User: The target is the citrate lyase acyl carrier protein from Bacillota: MKLIRNGTCGSLQSNDCLVKVSKNSSNENKIIIESIVKEEFGEEIQEVIVNKLNELDIESCIVEIEDKGALNFTISARVETAIRRAI

The starting minibinder is: SPSLTAEEFKQAILQQPGLLEVVVSDEDVTKVLLKQYFGLSEEQVKELVGSPEFKEVMKELKEIANQ

Structure prediction before any mutation:
Amino acid sequence: MKLIRNGTCGSLQSNDCLVKVSKNSSNENKIIIESIVKEEFGEEIQEVIVNKLNELDIESCIVEIEDKGALNFTISARVETAIRRAI
Amino acid sequence: SPSLTAEEFKQAILQQPGLLEVVVSDEDVTKVLLKQYFGLSEEQVKELVGSPEFKEVMKELKEIANQ
Repeated sequence: MKLIRNGTCGSLQSNDCLVKVSKNSSNENKIIIESIVKEEFGEEIQEVIVNKLNELDIESCIVEIEDKGALNFTISARVETAIRRAI
Repeated sequence: SPSLTAEEFKQAILQQPGLLEVVVSDEDVTKVLLKQYFGLSEEQVKELVGSPEFKEVMKELKEIANQ
């Protein structure tokens, strides 16, 4: 699937995350992570996002996430929702 | 296949810190969570979300979130 618009889902509240997705000019995914737990869990957050992109068959998008300690289920659901709003 | 009642959904949301605010703020996210976290099929999600019991539960969850 390919993005045709920007998508947004989430909030900056505690235990939540704000996800923004947009088209990438290159034929690859780019993931930009800001998180209050980035040093300890940044790789795990990236893995959650990559797995969701693969599940949705997205090969070219930019995912920007600002994480305030969201659970992996929350991150995954916010990413999927943002993408579904962009396709 | 196992089904999920509206009451079981309510209890699960209230037991998981951080999910109440997410669920009451975004119906699209709720549908995604029903599939991913609770394992419902697309048909099961449609049937549950459209039920009067689920609508009452969402009203109750919104009231709790506003306290």

Where do they meet?

Expert: Mainly along the target helix from Phe73 to Arg85. Binder Val29, Val32, Leu33 and Tyr37 cover target Phe73, Ala77, Glu80 and Thr81, while binder Asp26 pairs with target Arg78 and Arg85, and binder Asp28 with Arg85. All structures and outcomes here are computed predictions, not laboratory measurements. Each round modifies the baseline, the best design so far.

User: How would affinity compare after P17M/Q36Y?

Expert: It is predicted to be far lower. Binder Pro17, in a loop, only grazes target Leu71, while Gln36 hydrogen-bonds to target Ser76. The variant has no reliable placement. A bulky tyrosine may fit poorly there, but the substitutions cannot be judged separately.

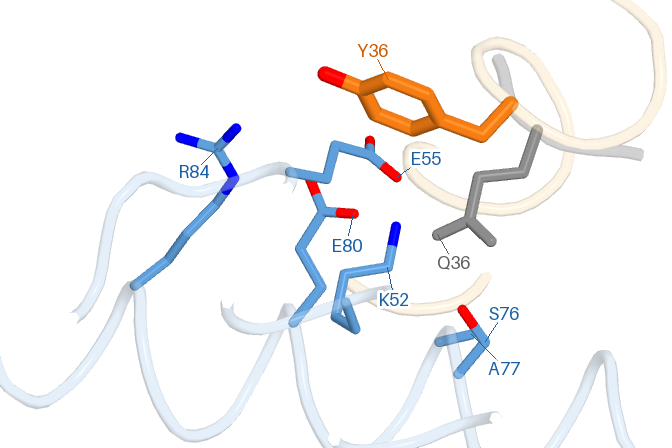
Q36Y overlaid on the earlier pose near target Ser76 and Glu80, with the old side chain gray, the new one orange and target residues blue. Each close-up shows one of several predicted models, with close polar atoms joined by dashes; the text follows the consensus of the predictions, so the two can differ.

User: Does D26E/V29F improve affinity?

Expert: No, predicted affinity drops sharply. Binder Asp26 bridges to target Arg78 and Arg85, and Val29 rests against target Thr81, but the variant finds no convincing pose. Glutamate keeps the charge with a longer reach, and phenylalanine needs much more room. Either could upset a close fit.

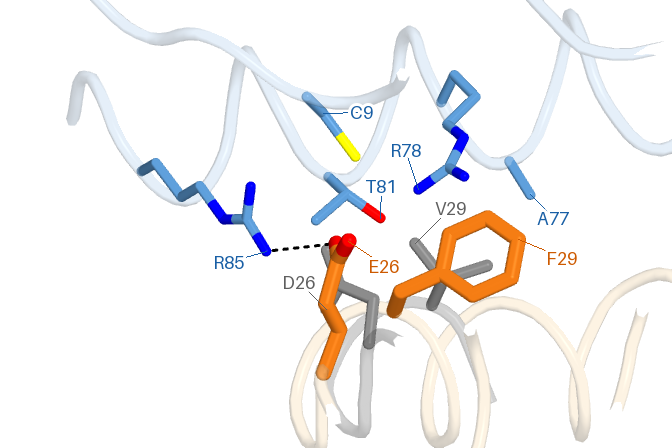
D26E/V29F with target Arg78, Thr81 and Arg85.

User: Would L4M outcompete the baseline?

Expert: Plausibly not; they are predicted to be evenly matched. Neither side chain at this binder loop position keeps contact with the target. Binder Gln16 loses touch with target Leu71, at no apparent cost.

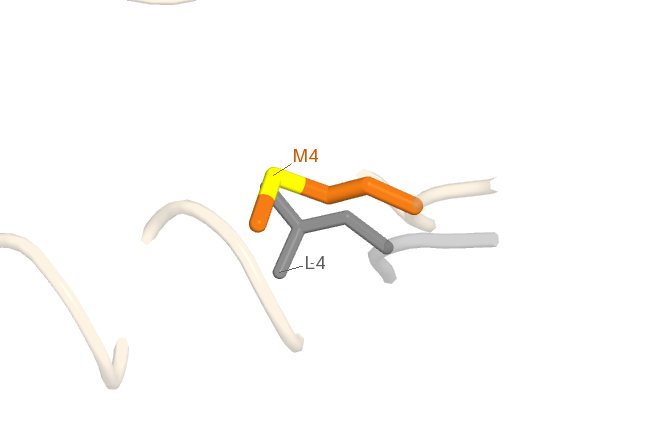
L4M, with no target residue close enough to draw.

User: Does the binder attach better after V32F?

Expert: No, it is expected to attach far less well. Val32, in the binder's third helix, nestles against target Ala77 and Glu80, and with phenylalanine there is no dependable pose. The helices probably sit too close for an aromatic ring.

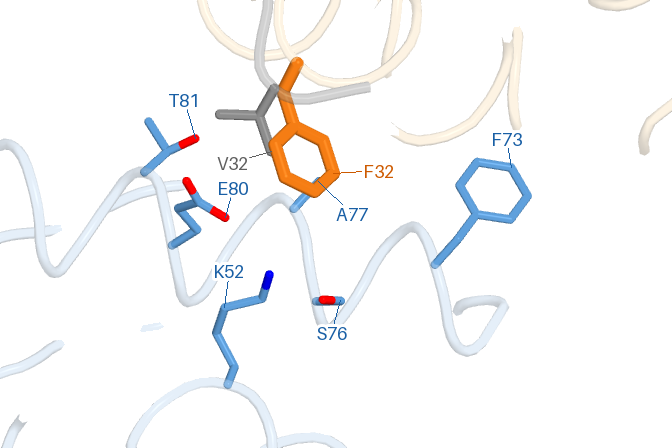
V32F with target Ala77, Glu80 and Thr81.

User: Does Y37M give the target a stronger partner?

Expert: Yes, a stronger one in the prediction, and it becomes the baseline. Met37 lies against target Phe73 as tyrosine does, while binder Leu33 now reaches Phe73 too and Leu19 meets target Leu71. A slimmer, flexible side chain may let its neighbors settle closer.

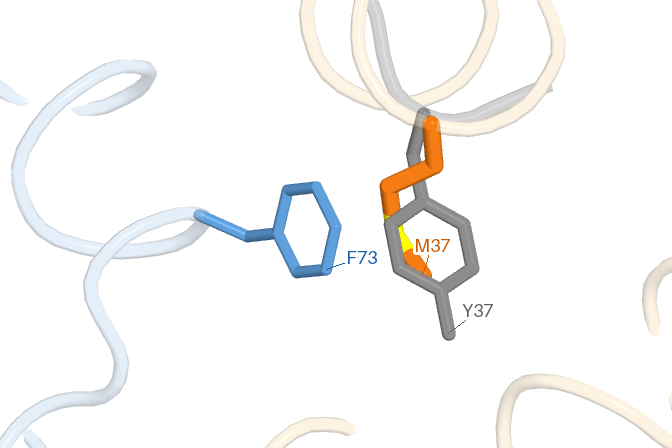
Y37M beside target Phe73.

User: What happens to affinity with K35F/Q36S?

Expert: Predicted affinity falls a long way. Binder Lys35 has a salt bridge with target Glu80, despite the nearby positive Arg84, whereas Phe35 makes no lasting contact. Ser36 hydrogen-bonds to Glu80 but gives up glutamine's hold on target Ser76 and Ala77. Packing shifts too, with binder Val32 leaving Ala77 for Thr81. The lost bridge and the shift may both contribute.

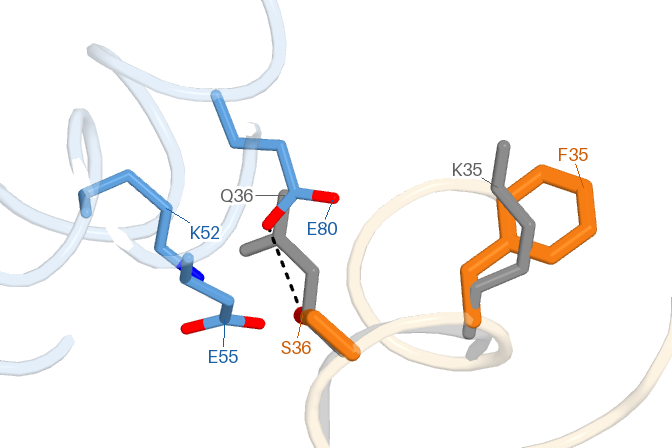
K35F/Q36S near target Lys52, Glu55 and Glu80, with the old binder overlaid on the new pose.

User: Is D26Y/D28G an improvement?

Expert: No, modelled affinity is much lower. These binder aspartates supply the salt bridges to target Arg78 and Arg85, and the variant cannot be placed with confidence. Lost charge is a likely cause, though glycine could also loosen the start of the third helix.

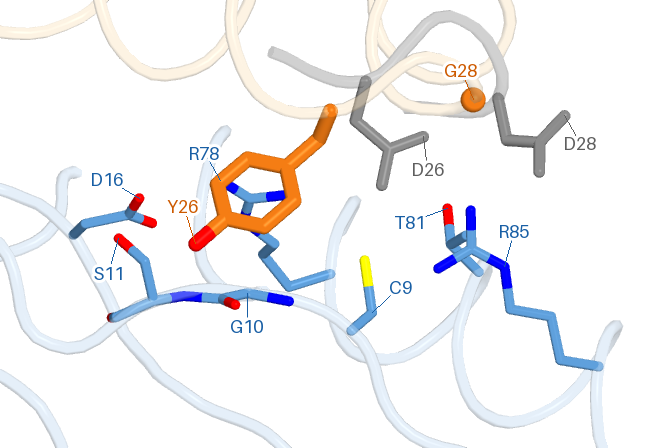
D26Y/D28G overlaid on the earlier pose near target Arg78 and Arg85.

User: Would S25E/V32F win against the baseline?

Expert: No, it is predicted to lose heavily. Binder Ser25 just brushes target Arg78, and Val32 fits against target Ala77 and Glu80; the variant has no trustworthy pose. V32F alone already fares this way, so little can be learned about Glu25.

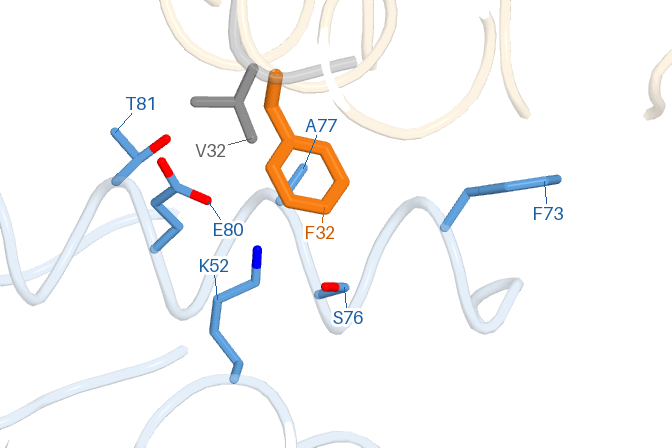
V32F overlaid on the earlier pose near target Ala77 and Glu80.

User: Is attachment better with E21D/D26N?

Expert: No, it is computed to be far poorer, with no credible pose. Binder Glu21 has no regular target contact, so suspicion falls on Asp26: asparagine has its size but lacks the charge that attracts target Arg78 and Arg85. An effect of Asp21 on the binder's second helix remains possible.

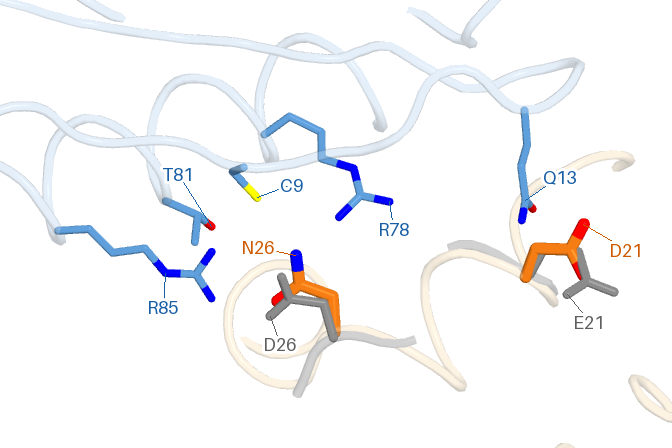
E21D/D26N overlaid on the earlier pose near target Arg78 and Arg85.

User: Does Q36D/M37Q make a stronger partner?

Expert: Yes, it is predicted to be stronger, and both substitutions carry forward. Binder position 36 trades its contacts with target Ser76 and Ala77 for a salt bridge to target Lys52. Gln37 still touches target Phe73, which binder Gln16 and Leu19 now join, Leu19 leaving target Leu71. The new bridge may outweigh having Asp36 near target Glu55 and Glu80, and binder Lys35 near Lys52, but neither substitution is tested alone.

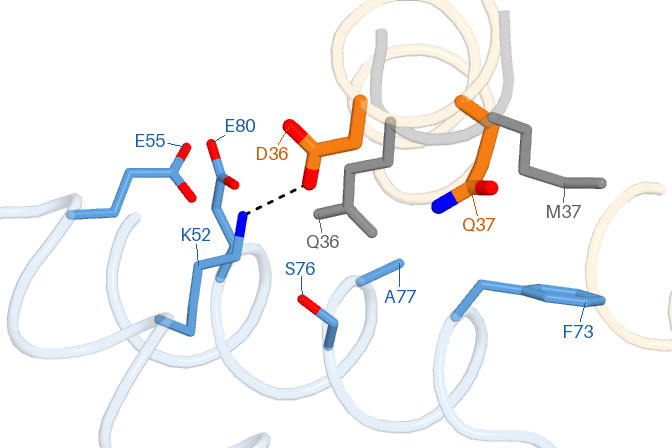
Q36D/M37Q with target Lys52, Glu55, Phe73 and Glu80.

User: Where would V22R leave affinity?

Expert: Far below the baseline, by prediction. Val22, in the binder's second helix, sits against target Thr74, and the arginine variant has no well-defined pose. A long, positive side chain probably crowds this spot and may be repelled by target Arg78.

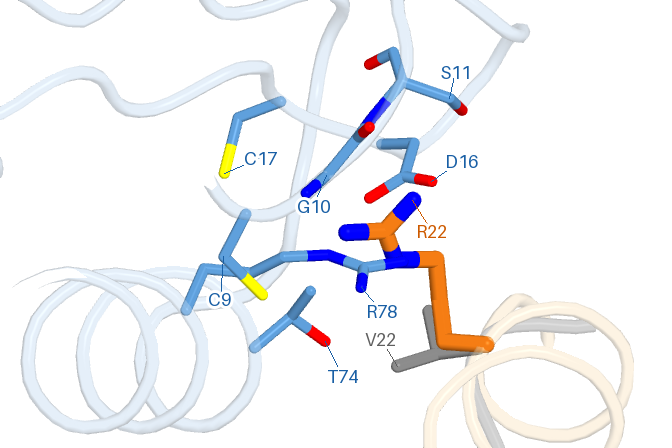
V22R overlaid on the earlier pose near target Thr74 and Arg78.

User: Does affinity improve with P17K/L19M?

Expert: Yes, predicted affinity improves, making this the baseline. Binder Lys17 skims target Leu71, as proline does, and also Phe73. Met19 takes over leucine's contact with Phe73, while binder Gln16 loses its own. At target Arg78, a hydrogen bond from binder Ser25 replaces the Asp26 salt bridge. The loop and second helix may settle more comfortably, but the contacts offer no clear explanation.

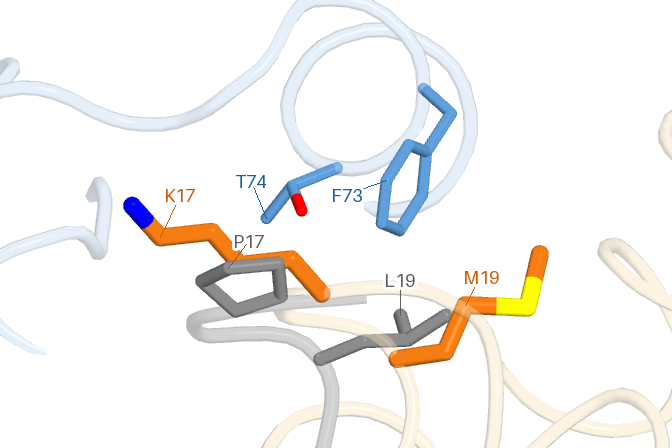
P17K/L19M with target Phe73 and Thr74.

User: Could E27L outcompete the baseline?

Expert: Plausibly not; the prediction has them level. Although binder position 27 lies between Asp26 and Asp28, neither glutamate nor leucine there engages the target, which may be why its charge is dispensable.

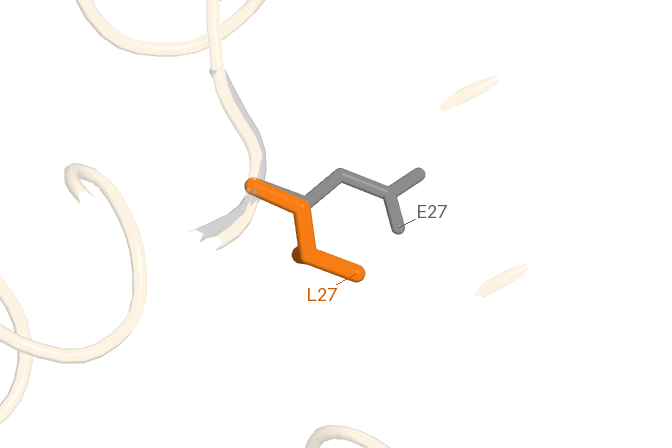
E27L, with no target residue within drawing range.

User: Does K62R help the binder attach?

Expert: No, expected attachment is about as before. The substitution keeps a positive charge in the binder's fifth helix, where neither side chain holds onto the target.

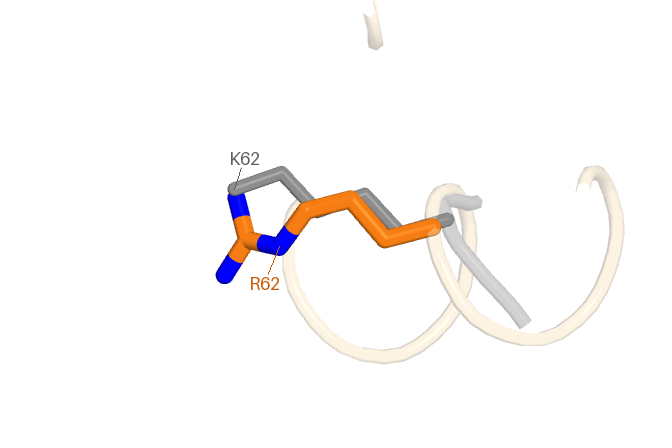
K62R, with no target residue near enough to show.

User: Is the S1G/L4M variant a stronger partner?

Expert: No, it is predicted to be equivalent. Both positions lie in the binder's opening loop and form no persistent target contacts, before or after.

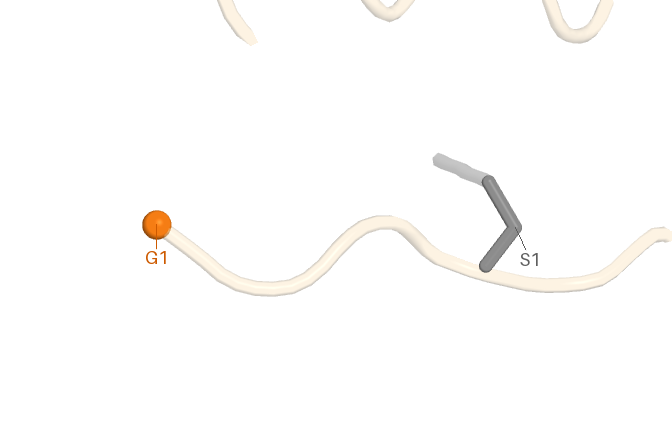
S1G, with the old binder overlaid on the new pose and no target residue close enough to draw.

User: How does affinity compare with K35L/D36E?

Expert: It is predicted to be much lower. Binder Lys35 bridges to target Glu55 and Glu80, while Leu35 merely grazes target Arg84. Glu36 keeps the bridge to target Lys52 and adds one to Arg84, but lies against Glu80 and stays near Glu55. Without the lysine, those clustered negative charges plausibly go unbalanced, though the longer Glu36 may share the blame.

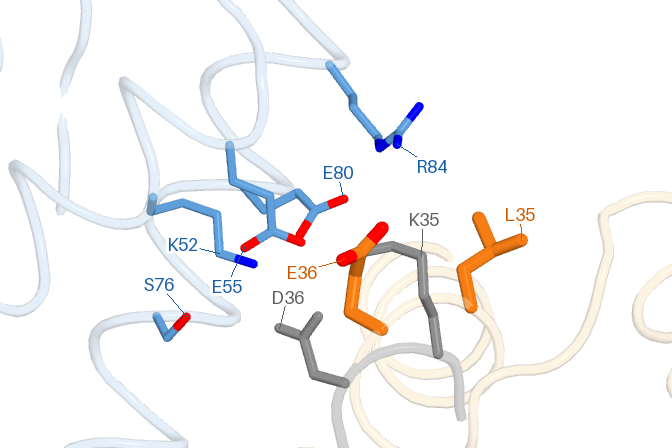
K35L/D36E with target Lys52, Glu55, Glu80 and Arg84.

User: Does M19P/D26A raise affinity?

Expert: No, computed affinity drops steeply. Binder Pro19 still meets target Phe73, as methionine does, and Leu33 joins it. Ala26, however, cannot keep aspartate's salt bridge to target Arg85, and binder Asp28 no longer nestles against that arginine. A weaker hold there could explain the drop, as could proline straining the second helix.

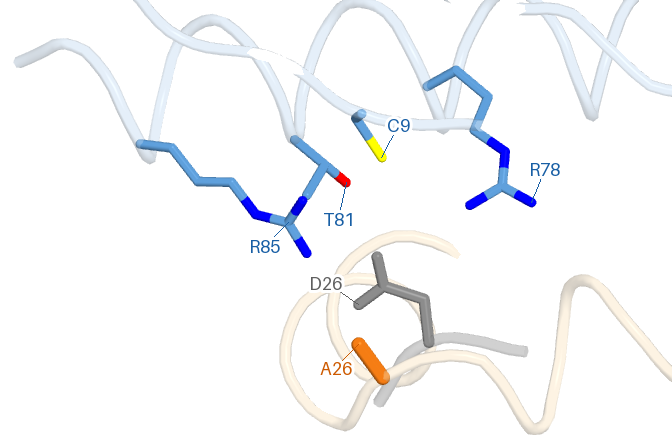
D26A with target Arg78, Thr81 and Arg85.

User: Which design is best overall?

Expert: The one carrying P17K/L19M/Q36D/Y37Q, which has a confidently modelled interface and is predicted to bind far better than the start: SPSLTAEEFKQAILQQKGMLEVVVSDEDVTKVLLKDQFGLSEEQVKELVGSPEFKEVMKELKEIANQ

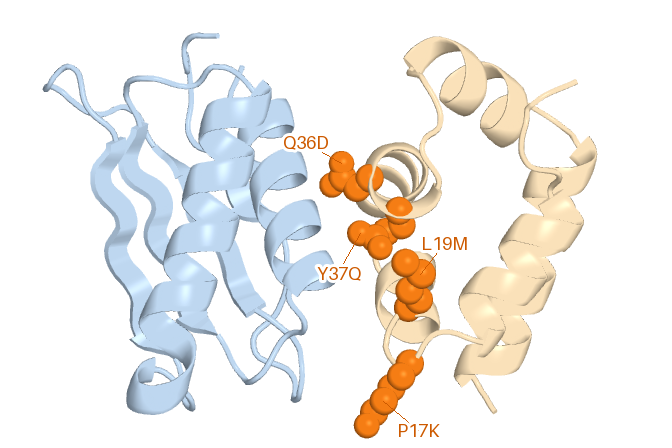
The final complex, with the target pale blue, the binder pale orange and side chains that differ from the start as orange spheres.

User: What does this target want from a binder?

Expert: The predictions favor compact hydrophobic side chains along the target helix: binder Val22 at Thr74, Val29 at Thr81, and Val32 and Leu33 at Ala77. Target Phe73 accommodates binder Met19, and both improved steps involving binder position 37 use something slimmer than tyrosine.

Around that core, they favor matched charges: binder Asp26 and Asp28 facing target Arg85, Lys35 facing target Glu55 and Glu80, and Asp36 facing target Lys52. Binder Ser25 adds a hydrogen bond to target Arg78. Every variant replacing Asp26 or Lys35 fares much worse, although each also carries another substitution.

The clearest things to avoid are an aromatic ring at binder position 32 and arginine at 22, with bulk at 29 or 36 also suspect. The substitutions at 1, 4, 27 and 62, outside the interface, leave predicted affinity about the same.